Editing a nanobody against the sporulation protein YabP

The target is the sporulation protein YabP from Eubacteriales: MPQDKLNQMISHHLILQNREKLSVSGVEDVENFDDREIVIVTSHGKLTVTGSGLHMGRLSLDEGELAIEGIVDTLEYSADHDRRGFLSRLFG

The starting binder is a nanobody of 116 residues: QVQLQESGGGLVQAGGSLRLSCVASGRTSSLDTMVWFRQAPGKERKFVAAIQPSGITYAESVKGRFTISRDNAKNTVHLQMNSLKPEDTAVYYCHSYDSGTRESYWGKGTQVTVSS

Backbone model:
């Protein structure tokens, strides 16, 4: 049934090699792409990657994969608004 | 040392089509990846489509409606936009990365406006 898709979350992982290559899975979209900052929409939240000389390596949105190359300085997830129900259940 | 120039934007009725072009000039060696982004008023720039040696990738919102293609002899990338919707209204930017110099380049953008 179509509703079963809402309960299937694609796994998401990061592999950072030598701070020079970041492999990202669970990629749904790419926003704000620049040599200093890349914003990635993932199955588990919006990820901001900062650094220098950043550029897109291989991208396959069909497989949900993105490689980023350059010098990686920070990796930051923003709050996931769709997770509000989980926190309510935990405290309620 | 690289300049990117977009063209082909304009006003079009919903359901219509536009073809964007991005011409690269200057030192264009090692421009392996060519990307289209778009930015609606008040919103962040979002990925649209990319053409790389490894293949072609589309954002989910444009898949099946937009087609990216490349003419290496003319250093030009095209974006054929079909079945346009008002939500496609944005400034469309061409972007490239030069792997030799490790520099990124952006065009100045071309306005696409889709009316109902």
């Amino acid at each position: 049934m179509p509703q079963d898709k809402l309960n299937q979350m694609i796994s998401h992982h990061l592999i950072l090699q030598n701070r020079e290559k970041l492999s990202v899975s669970g990629v749904e979209d790419v926003e704000n792409f620049d040599d200093r900052e890349i914003v990635i929409v993932t199955s588990h939240g919006k990820l901001t990657v900062t650094g220098s000389g950043l550029h897109m390596g291989r991208l396959s949105l069909d497989e949900g994969e993105l490689a980023i190359e350059g010098i990686v300085d920070t990796l930051e997830y923003s709050a996931d608004h769709d997770r509000r129900g989980f926190l309510s259940r935990l405290f309620g | 040392q690289v300049q990117l120039q977009e063209s082909g934007g304009g006003l079009v009725q919903a359901g219509g089509s536009l073809r964007l072009s991005c011409v690269a000039s200057g030192r264009t060696s090692s421009l392996d990846t060519m990307v289209w982004f778009r930015q609606a008023p008040g919103k962040e720039r979002k990925f649209v489509a990319a053409i790389q040696p490894s293949g072609i990738t589309y954002a989910e919102s444009v898949k099946g409606r937009f087609t990216i293609s490349r003419d290496n002899a003319k250093n030009t990338v095209h974006l054929q936009m079909n079945s346009l919707k008002p939500e496609d209204t944005a400034v469309y930017y061409c972007h490239s990365y030069d792997s030799g110099t490790r520099e990124s380049y952006w065009g100045k953008g071309t306005q696409v406006t889709v009316s109902s």

The site spans two stretches of strand and loop on the target. One, from D29 to D35, is rich in acids, with V30 and F33 among them. The other, from G53 to D62, includes H55 and the hydrophobic M56, L59 and L61. Residues are numbered sequentially along each chain, not by an antibody scheme.

Every structure here is modelled, and every outcome comes from comparing computed interfaces rather than from measurement. Each mutant is made from the running best, initially the starting design, and judged against it.

What does T33I/Y58D/A59K do? Binder T33 in CDR1 has no steady partner, while in CDR2, Y58 grazes target L61 and A59 grazes target D29 and L61.

Predicted binding is about the same, and the edits are dropped. I33 rests against target M56 and K59 forms a salt bridge with target D29, but D58 has no lasting contact and binder Q52 loses its hydrogen bond to the target's G57 backbone. Gains and losses may cancel.

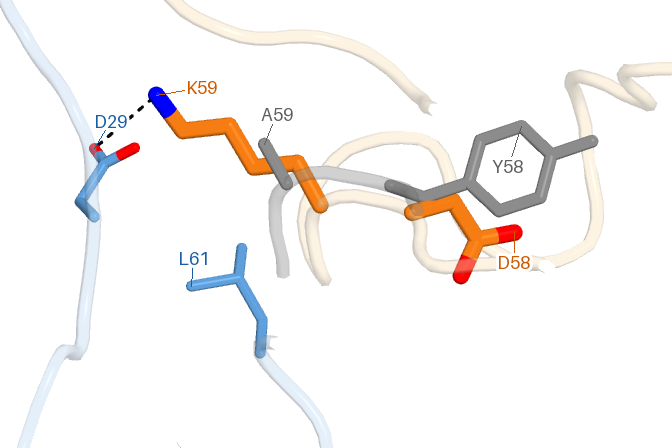
A59K and Y58D near target D29 and L61, with old side chains in gray, new ones in orange and target residues in blue. Throughout, dashed lines are the polar contacts of just the one model drawn; a bond that most other predictions lack is treated as absent in the text.

How does Q52W/Y58W/Y97L fare? Binder Q52 hydrogen-bonds to the backbone of target G57 and L59, Y58 skims target L61, and Y97 in CDR3 lies against target H55 and hydrogen-bonds to it.

This mutant is predicted to weaken binding greatly. It cannot be placed reliably on the target, so its contacts are unknown. Crowding at 52 and loss of the ring at 97 are both plausible causes.

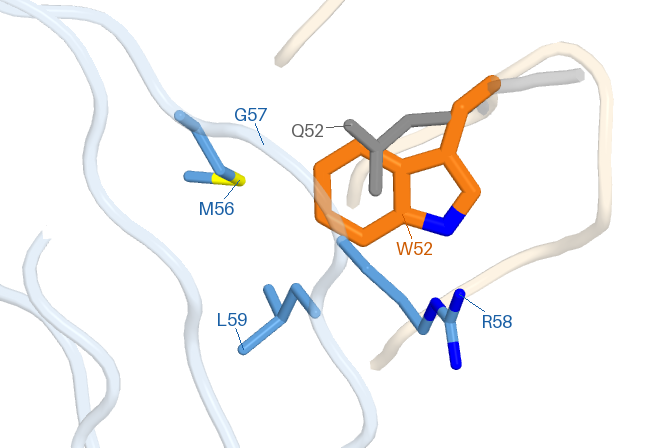
Q52W laid onto the earlier design's pose, beside target M56, G57, R58 and L59.

What follows from T33R/Y58E/H95F? Binder T33 and Y58 make little contact, whereas H95 in CDR3 sits against target F33.

Much weaker binding is predicted, with no dependable arrangement of the complex. Phenylalanine keeps a ring at 95 but lacks histidine's polar nitrogens, and E58 adds negative charge against an acidic site. Either could matter.

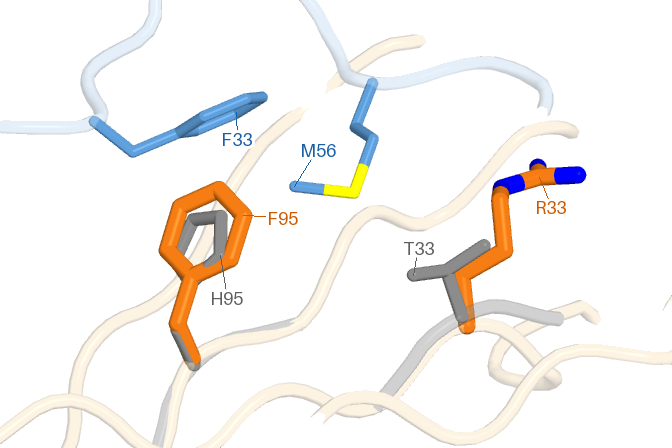
T33R and H95F overlaid on the earlier pose, with target F33 and M56.

Does S54T alone make a difference? Binder S54 in CDR2 only brushes target R58.

Predicted binding is essentially unchanged, so the starting design stays. Threonine brushes R58 just as lightly, and its extra methyl group apparently adds little in this setting.

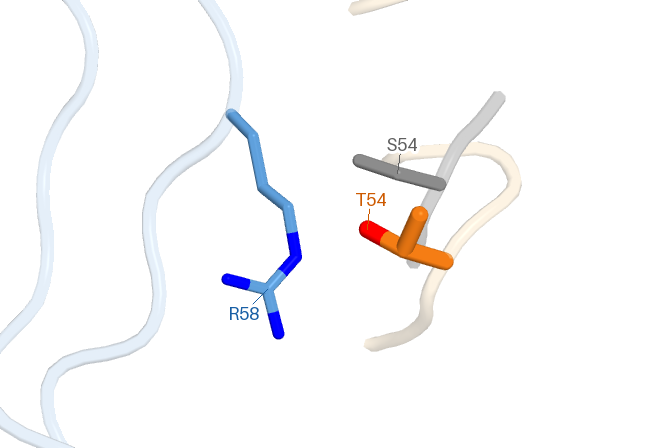
S54T beside target R58.

What happens with Q52I/S54E/T57F? Binder Q52 bonds to the target backbone at G57 and L59, and S54 grazes target R58. Binder T57 hydrogen-bonds to the L59 backbone and leans on target L59 and L61.

The combination is predicted to weaken binding sharply, and its position on the target is uncertain. Neither isoleucine nor phenylalanine can make a side-chain hydrogen bond, so CDR2 probably loses its hold on the target backbone.

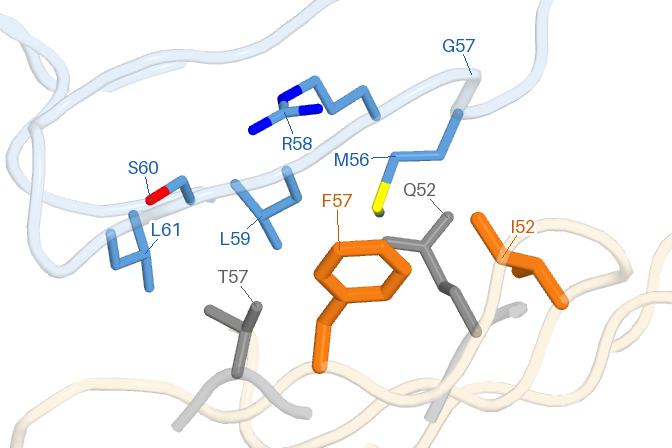
T57F and Q52I with the target stretch from M56 to L61.

Where does T33M/T57I/S104H lead? Binder T33 has no steady contact, T57 bonds to the backbone of target L59, and S104 in CDR3 just reaches target D35.

It is predicted to weaken binding, and no trustworthy complex emerges. Isoleucine is branched like threonine but has no hydroxyl, which makes the bond at 57 a suspect, though the other edits may contribute.

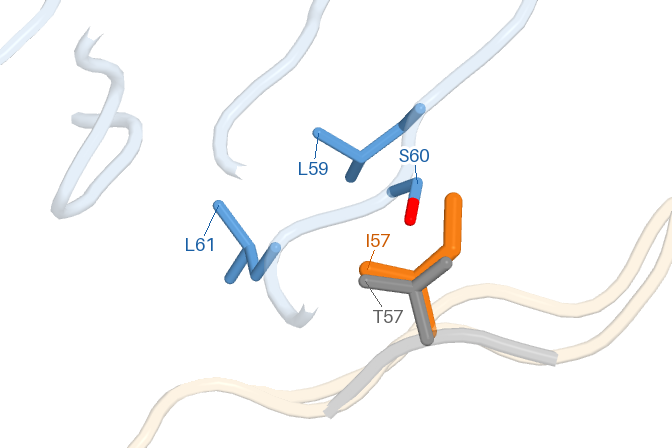
T57I superimposed on the earlier pose, near target L59, S60 and L61.

What is the effect of T33D/A59D/H95F? Binder T33 lacks a regular partner, A59 lightly touches target D29 and L61, and H95 rests on target F33.

Predicted binding falls steeply, leaving no reliable contacts to inspect. An aspartate at 59 would probably repel target D29. H95F also recurs in a poor mutant, but again with other edits, so its share is unknown.

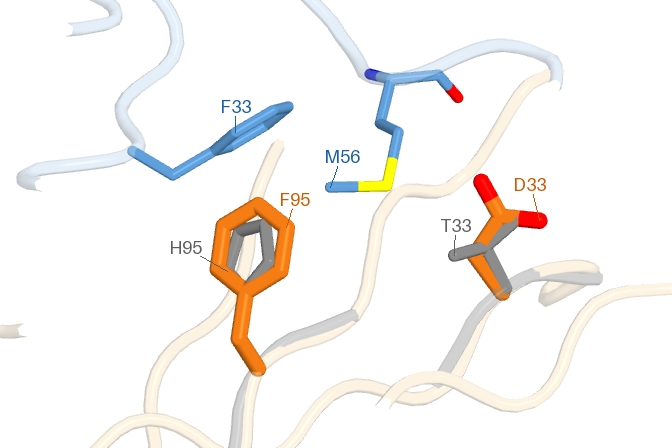
H95F and T33D placed on the earlier pose, with target F33 and M56.

How about Q52R/Y58G/Y97W? Binder Q52 bonds to the backbone of target G57 and L59, Y58 skims target L61, and Y97 meets target H55 through both packing and a hydrogen bond.

Together the edits are predicted to weaken binding severely, and the binder's placement is unresolved. A long, charged side chain may fit poorly at 52, or glycine may make CDR2 too flexible.

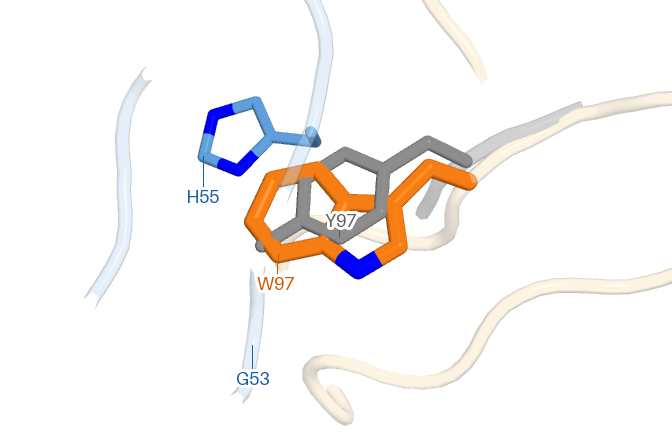
Y97W laid onto the earlier pose, near target G53 and H55.

What, then, does Y97W do alone? It replaces the binder tyrosine that lies against target H55 and hydrogen-bonds to it.

Predicted binding holds about level, and the edit is not kept. Tryptophan still lies against H55, without the hydrogen bond, which suggests that an aromatic face matters more here than the hydroxyl. It also points to Q52R or Y58G as the trouble in the previous mutant.

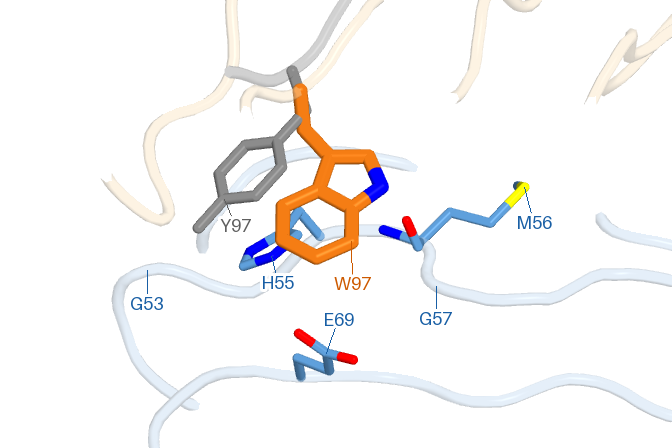
Y97W among target G53, H55, M56, G57 and E69.

What comes of Q52I/A59R/Y97W? Binder Q52 holds the target backbone at G57 and L59, A59 grazes target D29 and L61, and Y97 engages target H55.

This mutant is predicted to strengthen binding and becomes the running best. I52 trades the hydrogen bonds for packing against target R58 and L59, R59 forms a salt bridge with target D29, and W97 covers H55. Elsewhere, binder E44 settles against target E31 and binder S104 against target D35, while binder R45 loses its backbone hydrogen bond to target N32. Since Y97W alone is neutral, the gain probably involves the charge pair, the nonpolar contact at 52, or both.

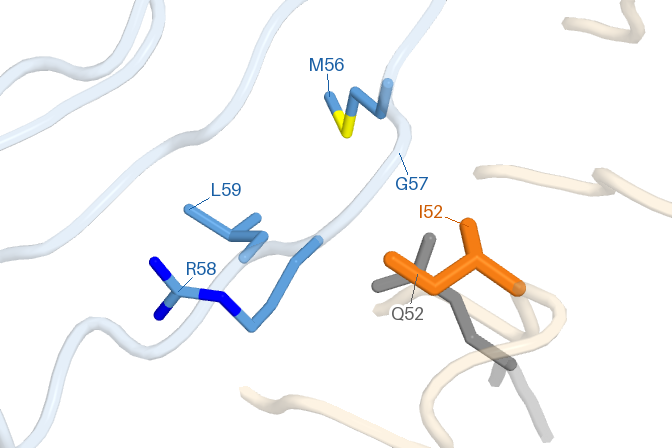
Q52I beside target M56, G57, R58 and L59.

How does this new running best respond to I56T/R59A/W97Y? Binder I56 has no steady contact, R59 pairs with target D29, and W97 covers target H55.

Binding is predicted to weaken greatly. T56 finds no partner, A59 merely brushes target L61, and Y97 regains the hydrogen bond to H55. Because tyrosine and tryptophan perform alike in the starting design, the lost salt bridge is the likeliest cause, although I56T could also disturb the loop.

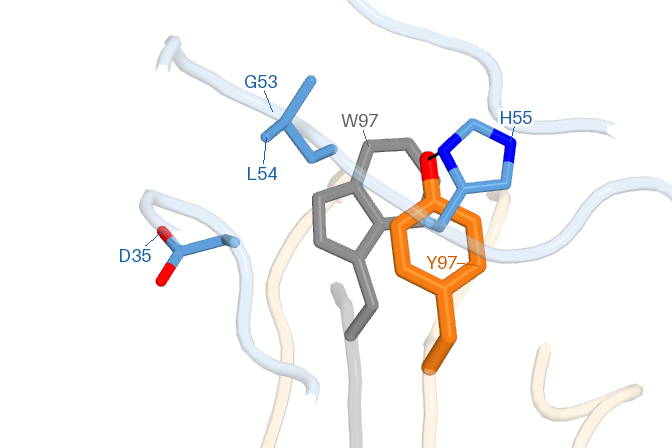
W97Y with target D35, G53, L54 and H55.

What does S104R do by itself? In the running best, binder S104 nestles against target D34 and D35, with hydrogen bonds to D35 that involve the backbone on each side.

This single edit is predicted to weaken binding drastically, and the mutant has no well-defined position. A positive charge might seem suited to these aspartates, but serine probably fits a close hydrogen-bonding arrangement that leaves no room for arginine.

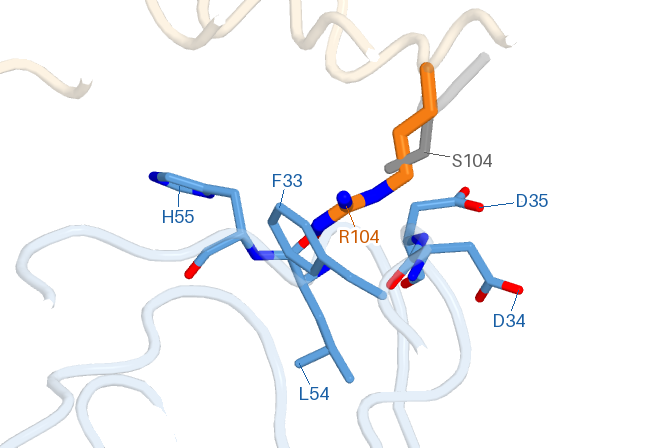
S104R among target F33, D34, D35, L54 and H55.

What results from T33R/S54T/R102K? Binder T33 now grazes target M56, S54 rests against target R58, and R102 in CDR3 skims target D35 and G53.

The mutant is predicted to strengthen binding, and all three edits are carried forward. R33 lies along target H55 and hydrogen-bonds to the M56 backbone. T54 keeps the contact with R58 and bonds to the target's G57 backbone. K102 remains peripheral, and binder I52 loses its packing against target L59. The new bonds to backbone plausibly explain the gain, but no edit can take sole credit. S54T is neutral in the starting design and T33R appears in an earlier poor mutant, so context seems to matter.

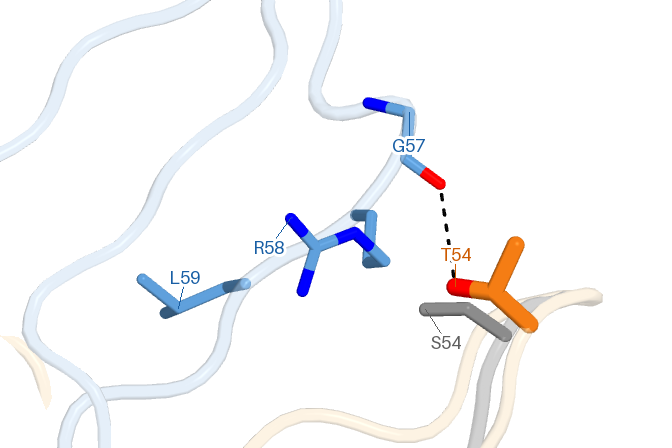
S54T beside target G57, R58 and L59.

What is the outcome of W97L? Binder W97 presents its indole ring to target H55.

Far weaker binding is predicted, and the complex can no longer be modelled with confidence. Leucine is hydrophobic but smaller and not flat. With both tyrosine and tryptophan tolerated, the likely requirement is a broad aromatic surface against the histidine.

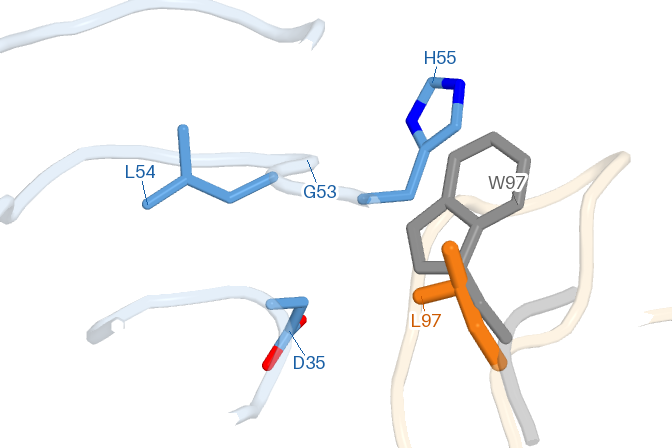
W97L near target D35, G53, L54 and H55.

How does T57S turn out? Binder T57 touches target L59 and hydrogen-bonds to its backbone.

The edit is predicted to strengthen binding and joins the running best. Serine keeps both interactions, and binder F47 in the framework gains contact with target M56. Removing the methyl while keeping the hydroxyl may let the surfaces settle closer, though the contacts at 57 alone do not explain the gain.

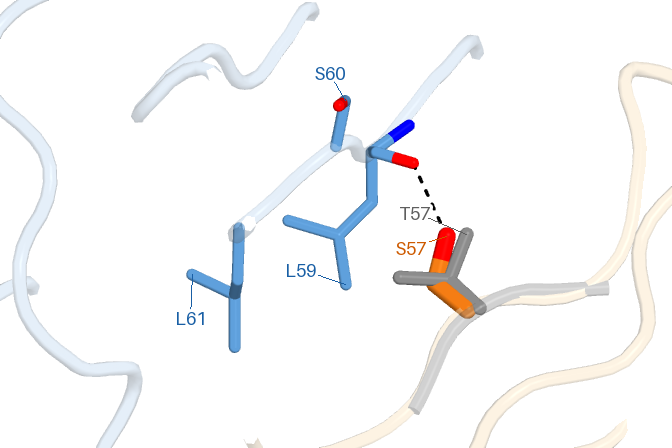
T57S with target L59, S60 and L61.

What does T54Y/S57R/Y58F bring? Binder T54 and S57 bond to the backbone of target G57 and L59 respectively, and Y58 grazes target L61.

It is predicted to weaken binding greatly, with no credible placement. Bulky side chains at 54 and 57 probably cannot reproduce the short reach from hydroxyl to backbone, and the milder Y58F seems a less likely cause.

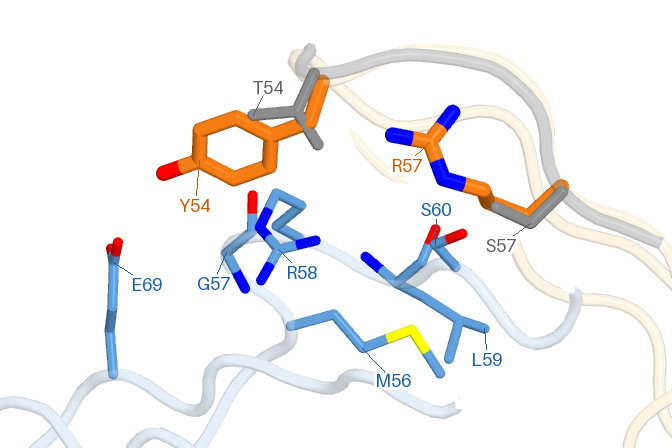
T54Y and S57R overlaid on the earlier pose, with target M56 through S60 and E69.

What happens under T54I/H95L/S104P? Binder T54 bonds to the backbone of target G57, H95 now bonds to the backbone of target F33, and S104 fits against target D34 and D35, hydrogen-bonding to the latter.

Predicted binding is far weaker, and the new contacts cannot be read reliably. Each edit removes a polar side chain, and proline also removes a backbone NH, so lost hydrogen bonds are a reasonable explanation.

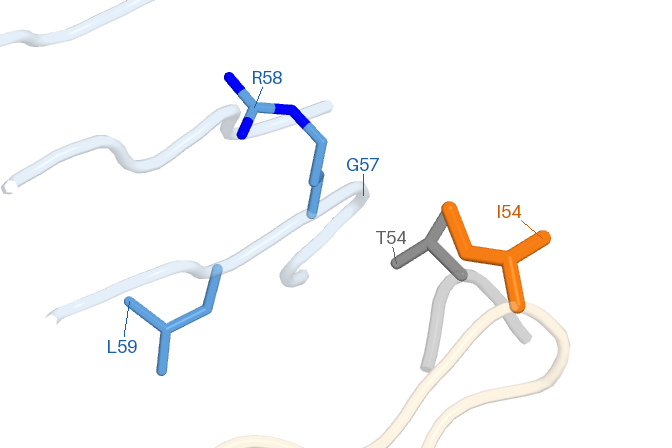
T54I set on the earlier pose, beside target G57, R58 and L59.

The best design overall carries T33R/Q52I/S54T/T57S/A59R/Y97W/R102K. It is predicted to bind far more strongly than the start, with moderate confidence in the modelled interface. Its sequence is: QVQLQESGGGLVQAGGSLRLSCVASGRTSSLDRMVWFRQAPGKERKFVAAIIPTGISYRESVKGRFTISRDNAKNTVHLQMNSLKPEDTAVYYCHSWDSGTKESYWGKGTQVTVSS

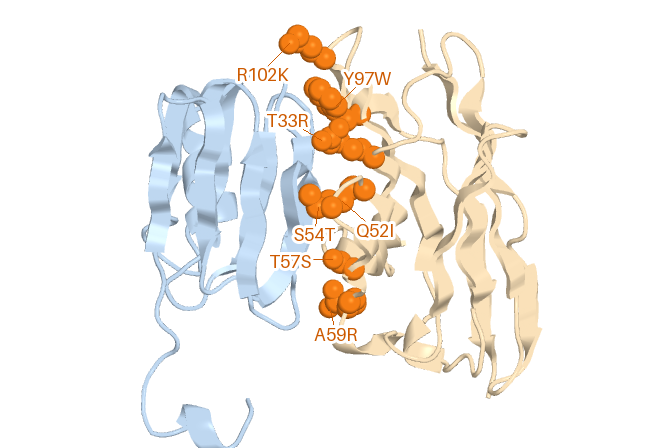
The final complex, with the target in pale blue, the binder in pale orange and side chains that differ from the start as orange spheres.

Against this target, the predictions favor a binder that hydrogen-bonds to exposed backbone. Binder R33 reaches target M56, small hydroxyl side chains at 54 and 57 reach target G57 and L59, and binder H95 reaches target F33. They also favor an aromatic ring at binder 97 against target H55, arginine at 59 opposite target D29, and a compact serine at 104 beside target D34 and D35. Isoleucine at 52 fits against target M56 and R58 in this company.

The unedited framework supplies the rest of the modelled interface. Binder F47 pairs backbone to backbone with target V30 and lies against V30, M56, L59 and L61, while binder F37 meets target F33. Binder K46 forms salt bridges with target D29 and E31, K63 pairs with target D62, and W106 hydrogen-bonds to target D34.

The predictions argue most directly against leucine at binder 97 and arginine at 104. On the less certain evidence of combined edits, they also disfavor bulky or nonpolar replacements at 54 and 57, replacing H95, giving up the positive charge at 59, and adding acids near the target's own.